User: The target is a bacterial N-carbamoylputrescine amidase: MVKVSAIQMQMSDDRDSNVSKAEALVRESHANGAQIILLPELFSSLYFCKDMDEKYFSLAQELKNNSLIERFSQLAKELSVVILVSYFEKSEEDYFNSLVVVDASGKIMDNYRKTHIPDGPGYEEKFYFKPGDTGFKVYDTAYGKIGIGICWDQWFCETARALTLMGAEIIFYPTAIGSEPEIHLDSKEHWQRVQMGHAATNTVPVVVANRIGEEVGESCSLTFYGSSFITDYTGTKIAEASRDKEEIIYADFDLEDNAKQREYWGLIRDRKPKAYKILCE

The starting design is a 91-residue minibinder: GGSDEERRRREHRRLRREIRQALIVLARVMKDVRRRLRARGLEEDFLPYWNAFRMFYRLFREGDLDNDEQRVALAAVRDLYRQVKAIQDAL

Predicted structure:
Amino acid sequence: MVKVSAIQMQMSDDRDSNVSKAEALVRESHANGAQIILLPELFSSLYFCKDMDEKYFSLAQELKNNSLIERFSQLAKELSVVILVSYFEKSEEDYFNSLVVVDASGKIMDNYRKTHIPDGPGYEEKFYFKPGDTGFKVYDTAYGKIGIGICWDQWFCETARALTLMGAEIIFYPTAIGSEPEIHLDSKEHWQRVQMGHAATNTVPVVVANRIGEEVGESCSLTFYGSSFITDYTGTKIAEASRDKEEIIYADFDLEDNAKQREYWGLIRDRKPKAYKILCE
Amino acid sequence: GGSDEERRRREHRRLRREIRQALIVLARVMKDVRRRLRARGLEEDFLPYWNAFRMFYRLFREGDLDNDEQRVALAAVRDLYRQVKAIQDAL
Repeated sequence: MVKVSAIQMQMSDDRDSNVSKAEALVRESHANGAQIILLPELFSSLYFCKDMDEKYFSLAQELKNNSLIERFSQLAKELSVVILVSYFEKSEEDYFNSLVVVDASGKIMDNYRKTHIPDGPGYEEKFYFKPGDTGFKVYDTAYGKIGIGICWDQWFCETARALTLMGAEIIFYPTAIGSEPEIHLDSKEHWQRVQMGHAATNTVPVVVANRIGEEVGESCSLTFYGSSFITDYTGTKIAEASRDKEEIIYADFDLEDNAKQREYWGLIRDRKPKAYKILCE
Repeated sequence: GGSDEERRRREHRRLRREIRQALIVLARVMKDVRRRLRARGLEEDFLPYWNAFRMFYRLFREGDLDNDEQRVALAAVRDLYRQVKAIQDAL
């Protein structure tokens, strides 16, 4: 049995306050038995991608000597937990929307750079981030083999399938999603349904952490959906957070039993790749 | 061979810095003009400029431009800046 948590929290423009809140919620997750703990996408700041403003590039840090990552490395080691840490990465003249897995020993594993970068009103990520060049990643942690997709990655069925083929036993999606500033569209159910479908078709659980609250920018305001959730291997939603409250949700997984169920259903075994050539065009 | 590749990489990084800075300067003018035209009910007339601006930063992020392509992109970004700056000055 492995216990996971997804942290749903509100952010402010005070980086130290955001990081301290995240640390407190990681400690609360550990106190409730969580072994793999997911924080929301870019949790150390407001979702600055709602604005196109060069001042936000100063928030980026390199992977090496990264003070945010070092704090969570120390915390992971102290608590013997795996922590999934989203951060704004600078690398030479380029910037990425990135995540590191910190193993239970405090070891900082290879980073993942978000592959699919959204672009539109309120979600101007292409202004800041280059598409990731790391490929998809699966990490062999102290508590299980985990796959990572960041936010927009979750919408692409290829993400979940690739992570599953690479051996992911659980897929984690740090997220920042909410209202659309130029149209009145509530995509919460569609957003959850896409990921539930990916969990179902791959027979792999999915864990999703979103932020909450209204964030007011110069160009627009966004109200984030909250609604963090966890599925079992059938894609059934087994835990769900509110739209608007800070909270932590949990699930327990029997990874060996899940693997037996995945083998029994044979969805991976019965693939016919020769028929799928168009998917690589 | 090797020193030529090194010069090309240094020039590539230099051009990337110049394009990034040009896009930052353009973004400031683009945002101001869009905001002021929206206040006057004229935002729709500005959309072609806005769409061009979006195309340039997408190209910068995703285009994997070589040095010659970067020189062309830089000149085009600077030309868009001049056009939008002229609009800004007329407001």

Where do they meet?

Expert: Two binder helices cover a site where the target's Met52 and Phe127 lie among charged residues. Helix 1 faces the target's acidic Glu54, Glu93 and Asp94, while helix 2 meets its Asp119, Glu124 and Lys126 through Pro131. All structures and binding changes here are computed, with no measurement to confirm them.

User: What does Arg54Lys do to the binder?

Expert: Predicted binding is about the same, so the start remains the running best. Either side chain at this helix 2 position forms salt bridges with the target's Asp119 and Glu124.

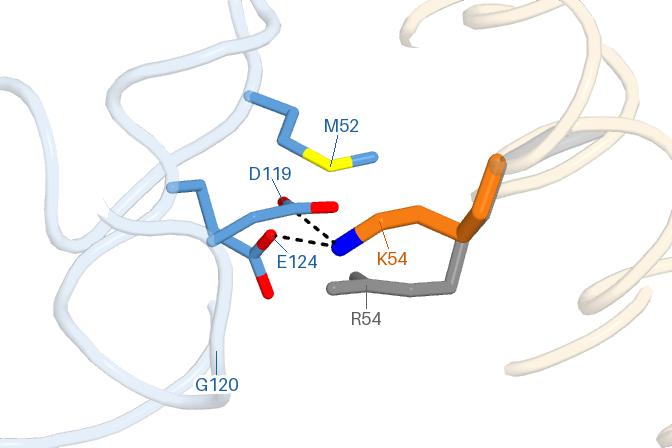
Arg54Lys near the target's Asp119 and Glu124, with the old side chain gray, the new one orange and target residues blue. Dashes in these pictures mark polar contacts in a single prediction; a bond that most other predictions lack is treated as absent in the text.

User: What about Arg17Phe with Arg28Leu?

Expert: This variant is a far poorer predicted binder and is dropped. The helix 1 arginines pair with the target's Glu93 and Glu54, respectively, as hydrophobic side chains cannot. That may explain the loss, but the variant cannot be placed reliably on the target.

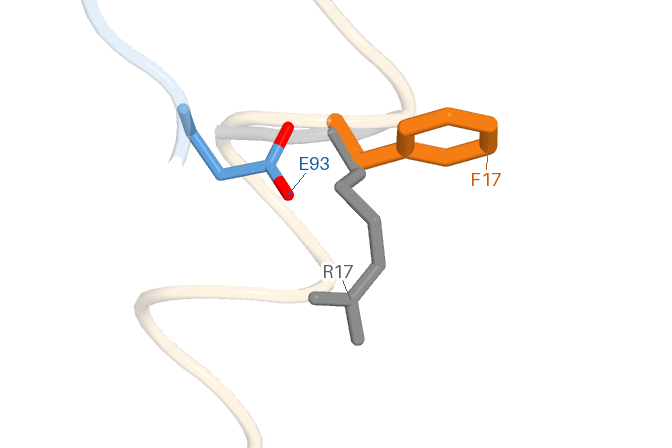
Arg17Phe beside the target's Glu93.

User: And Met30Ala with Tyr57Ile?

Expert: The pair is expected to help greatly, giving a new running best. On helix 2, Tyr57 touches the target's Met52, Lys126 and Phe127 and hydrogen-bonds to its Asp119 and Glu124. Isoleucine keeps only the Lys126 and Phe127 contacts, while binder Ile24 now reaches target Phe57. A compact hydrophobic residue may let the helices settle better. Position 30 has no lasting target contact either way, but neither replacement can be credited alone.

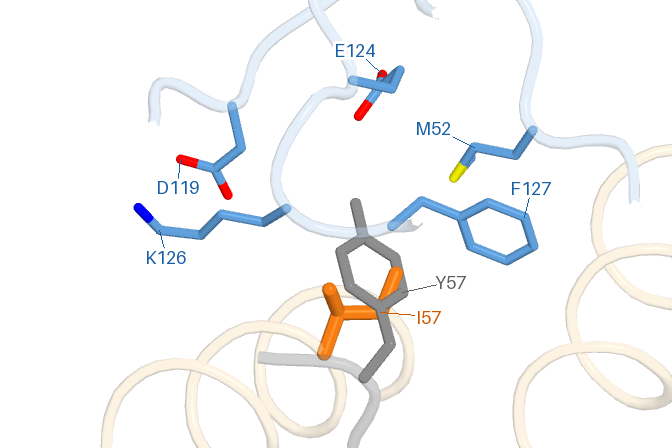
Tyr57Ile among the target's Met52, Asp119, Glu124, Lys126 and Phe127.

User: How does Arg54Lys fare on this background?

Expert: It is expected to make little difference, and the running best stays. Both salt bridges persist, suggesting that either positive side chain suits this acidic spot.

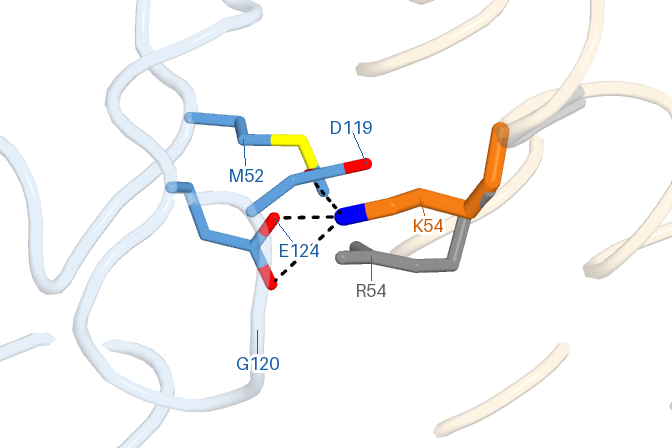
Arg54Lys facing the target's Asp119 and Glu124.

User: What happens with Arg20Lys and Ile57Gln?

Expert: The result is a poorer predicted binder and is set aside. On helix 1, Arg20 pairs with target Glu93 and lies against Tyr95, whereas lysine only hydrogen-bonds to Glu93's backbone. Binder Gln57 keeps isoleucine's contacts and adds a hydrogen bond to target Phe127's backbone, but binder Ile24 leaves target Phe57. Either replacement could be responsible.

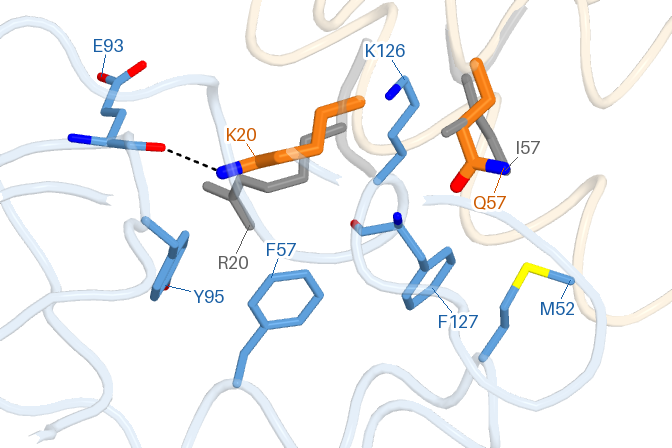
Ile57Gln and Arg20Lys with the target's Glu93, Tyr95, Lys126 and Phe127.

User: And Arg20Lys with Glu62Ser?

Expert: These are expected to hurt, so neither is kept. Lys20 only grazes the target's Glu93 and Tyr95, and Ser62 on helix 2 gives up glutamate's packing and salt bridge with target Lys126. Both losses plausibly matter.

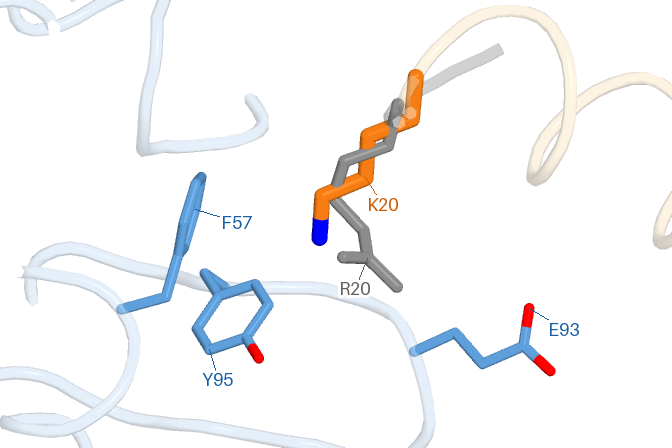
Arg20Lys near the target's Phe57, Glu93 and Tyr95.

User: What of Ile24Leu with Glu62Lys?

Expert: It is a poorer predicted binder than the running best, which stands. Position 24 on helix 1 shifts from the target's Glu54 and Phe57 to its Phe127. Lys62 loses the pairing with target Lys126, which may now repel it, and the binder's Arg16 and Arg20 lose salt bridges too.

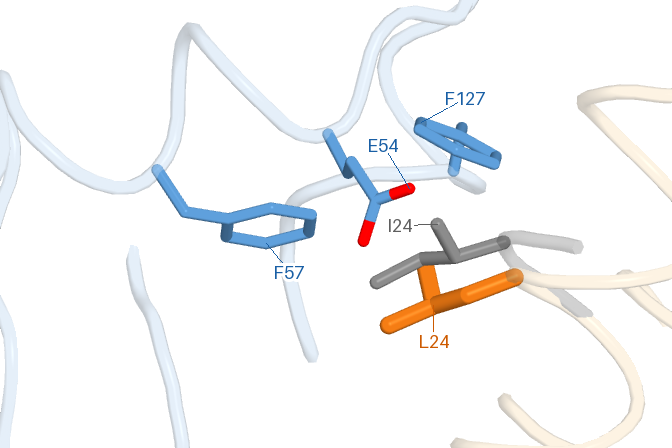
Ile24Leu among the target's Glu54, Phe57 and Phe127.

User: How about Arg17His and Ala27Val?

Expert: Together they are expected to hurt and are not carried forward. His17 still touches target Glu93, but a hydrogen bond replaces the salt bridge. Val27, also on helix 1, adds target Met52 to alanine's Phe127 contact. Its bulk may displace neighbors, since the binder's Ile24 and Lys31 stop packing against the target's Phe57 and Met52.

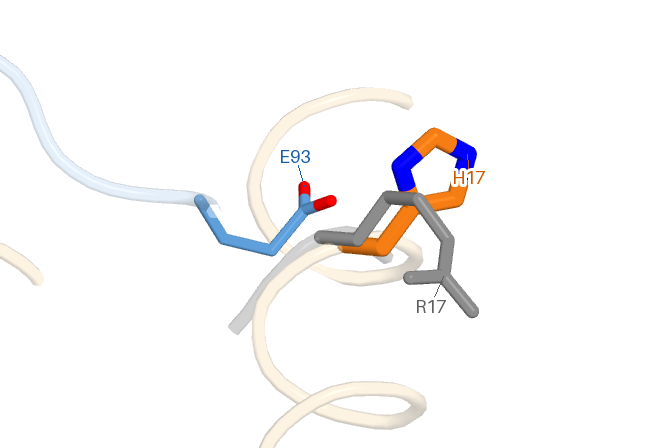
Arg17His beside the target's Glu93.

User: What does Val25Ala with Arg54Lys give?

Expert: A better predicted binder, which becomes the running best. Lys54 keeps the same salt bridges, and position 25 on helix 1 makes no consistent target contact before or after. Arg54Lys alone is neutral, which points to Val25Ala or the combination, though the contacts do not explain the gain.

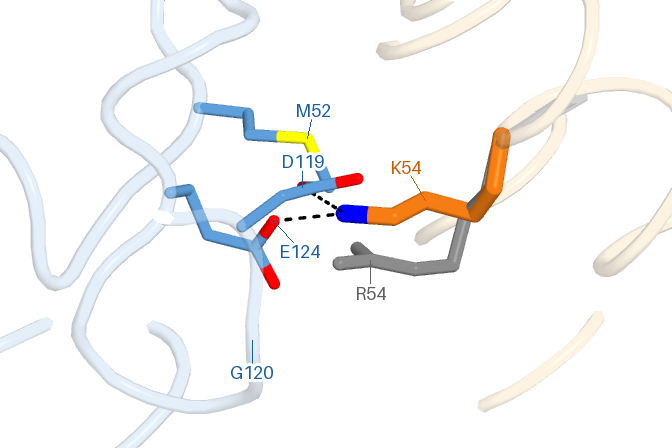
Arg54Lys alongside the target's Asp119 and Glu124.

User: And Arg61Gln?

Expert: This replacement is expected to help and joins the running best. On helix 2, Arg61 hydrogen-bonds to the target backbone at Lys126, Phe127 and Tyr128. Glutamine keeps only the Lys126 bond and rests against the target's Phe129 and Lys130. A smaller, neutral side chain may sit more comfortably between those lysines. Meanwhile, binder Arg20 moves its salt bridge from target Glu93 to Asp94, and binder Arg34 gains one with target Glu182.

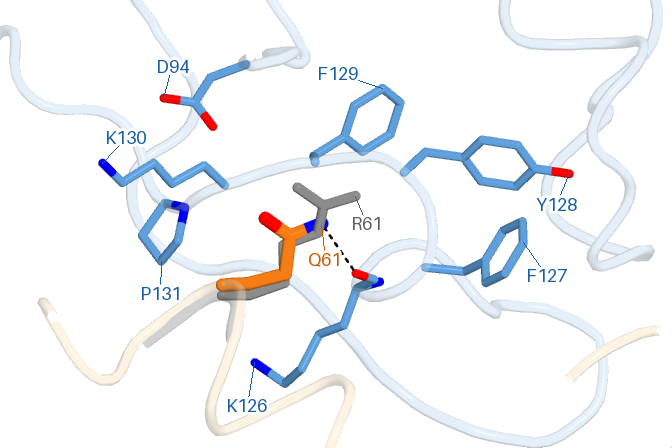
Arg61Gln along the target's Lys126 through Pro131.

User: What about Ile24Arg with Gln61Phe?

Expert: The variant is a far poorer predicted binder and is discarded. Arg24 retains the target's Glu54 and Phe57 but loses Phe127. Phe61 spreads across the target's Ile117, Lys126, Lys130 and Pro131, giving up the backbone hydrogen bond. The added charge, the ring or both could be at fault.

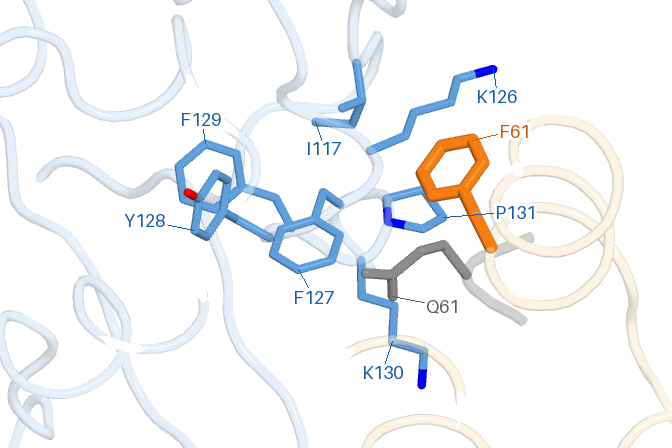
Gln61Phe near the target's Ile117 and Lys126 through Pro131.

User: How do Arg34Tyr and Glu62Lys fare?

Expert: They are expected to hurt, leaving the running best unchanged. Tyr34 on helix 1 loses the salt bridge to target Glu182, while Lys62 leaves the target's Lys126 and Pro131 and merely brushes its Lys130. Broken charge pairs are a likely cause.

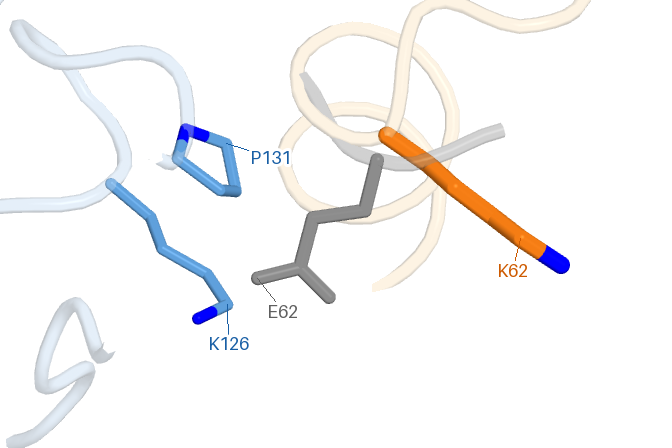
Glu62Lys beside the target's Lys126 and Pro131.

User: And Gln21Glu with Asn51Arg?

Expert: This is a comparable predicted binder and is not adopted. Gln21 on helix 1 only skims target Glu54, and glutamate makes no lasting contact. Position 51 on helix 2 stays clear of the target either way.

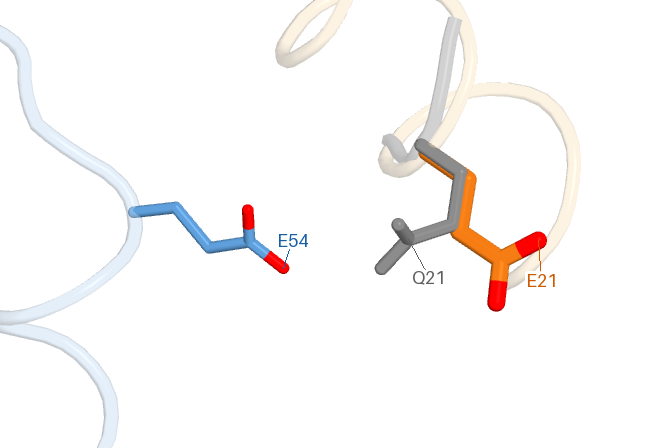
Gln21Glu near the target's Glu54.

User: What comes of Arg16Asn with Arg20Phe?

Expert: A poorer predicted binder, so the arginines stay. Both helix 1 positions lose their salt bridges to target Asp94. Phe20 still touches target Phe57, but loses Tyr95 and the hydrogen bond to Glu93's backbone. This acidic patch seems to need more than hydrophobic contact.

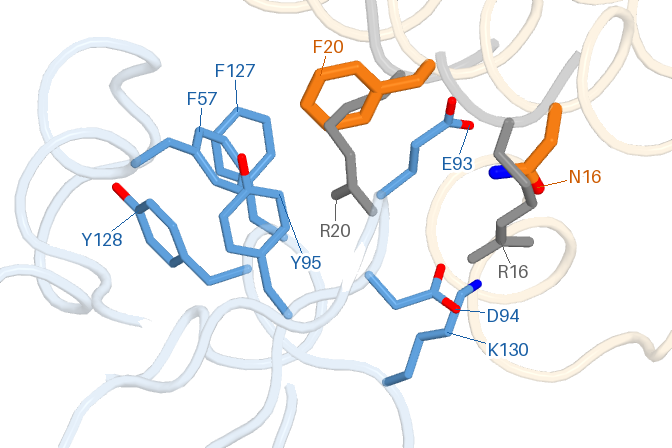
Arg20Phe and Arg16Asn with the target's Phe57, Glu93, Asp94 and Tyr95.

User: What does Gln61Phe do alone?

Expert: It is expected to hurt greatly and is not kept. The ring lies against the target's Ile117, Lys126 and Phe129 through Pro131, but cannot make glutamine's backbone hydrogen bond. Binder Arg16 and Arg20 also lose some packing, so its bulk may shift the binder. The large loss therefore does not require Ile24Arg.

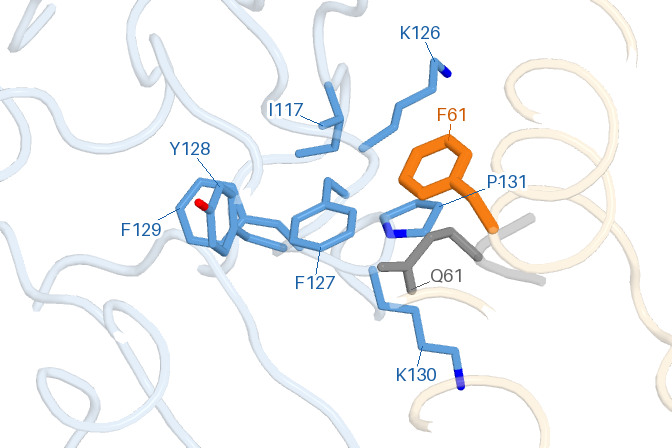
Gln61Phe among the target's Ile117, Lys126, Phe129, Lys130 and Pro131.

User: Which design is best overall?

Expert: The variant carrying Val25Ala, Met30Ala, Arg54Lys, Tyr57Ile and Arg61Gln, a far better predicted binder than the start.

Its sequence is: GGSDEERRRREHRRLRREIRQALIALARVAKDVRRRLRARGLEEDFLPYWNAFKMFIRLFQEGDLDNDEQRVALAAVRDLYRQVKAIQDAL

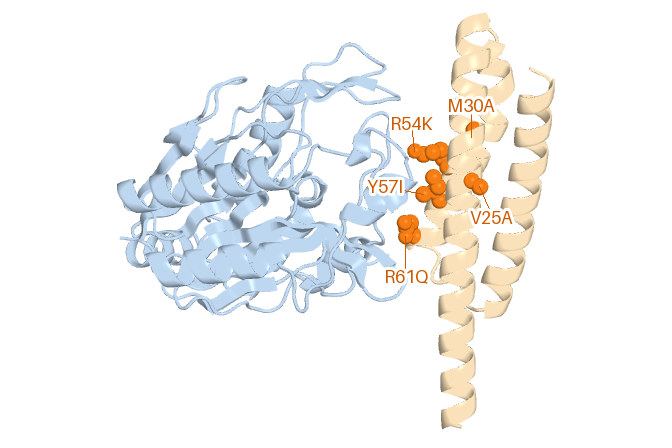
The whole final complex, with the target pale blue, the binder pale orange and side chains that differ from the start as orange spheres.

User: What does this target want from a binder?

Expert: The predictions favor a compact hydrophobic center, with binder Ile24, Ala27 and Ile57 against target Phe127, and binder Trp50 and Phe53 against target Met52. Around it, they favor complementary charges: arginines at 16, 17 and 20 for the target's Glu93 and Asp94, Arg34 for its Glu182, lysine or arginine at 54 for its Asp119 and Glu124, and Glu62 for its Lys126. Binder position 61 does best with neutral, hydrogen-bonding glutamine, and alanines at 25 and 30 accompany gains without steady target contact.

The predictions disfavor phenylalanine at 61 most clearly. They also argue against replacing the helix 1 interface arginines or Glu62, though that evidence comes only from paired replacements.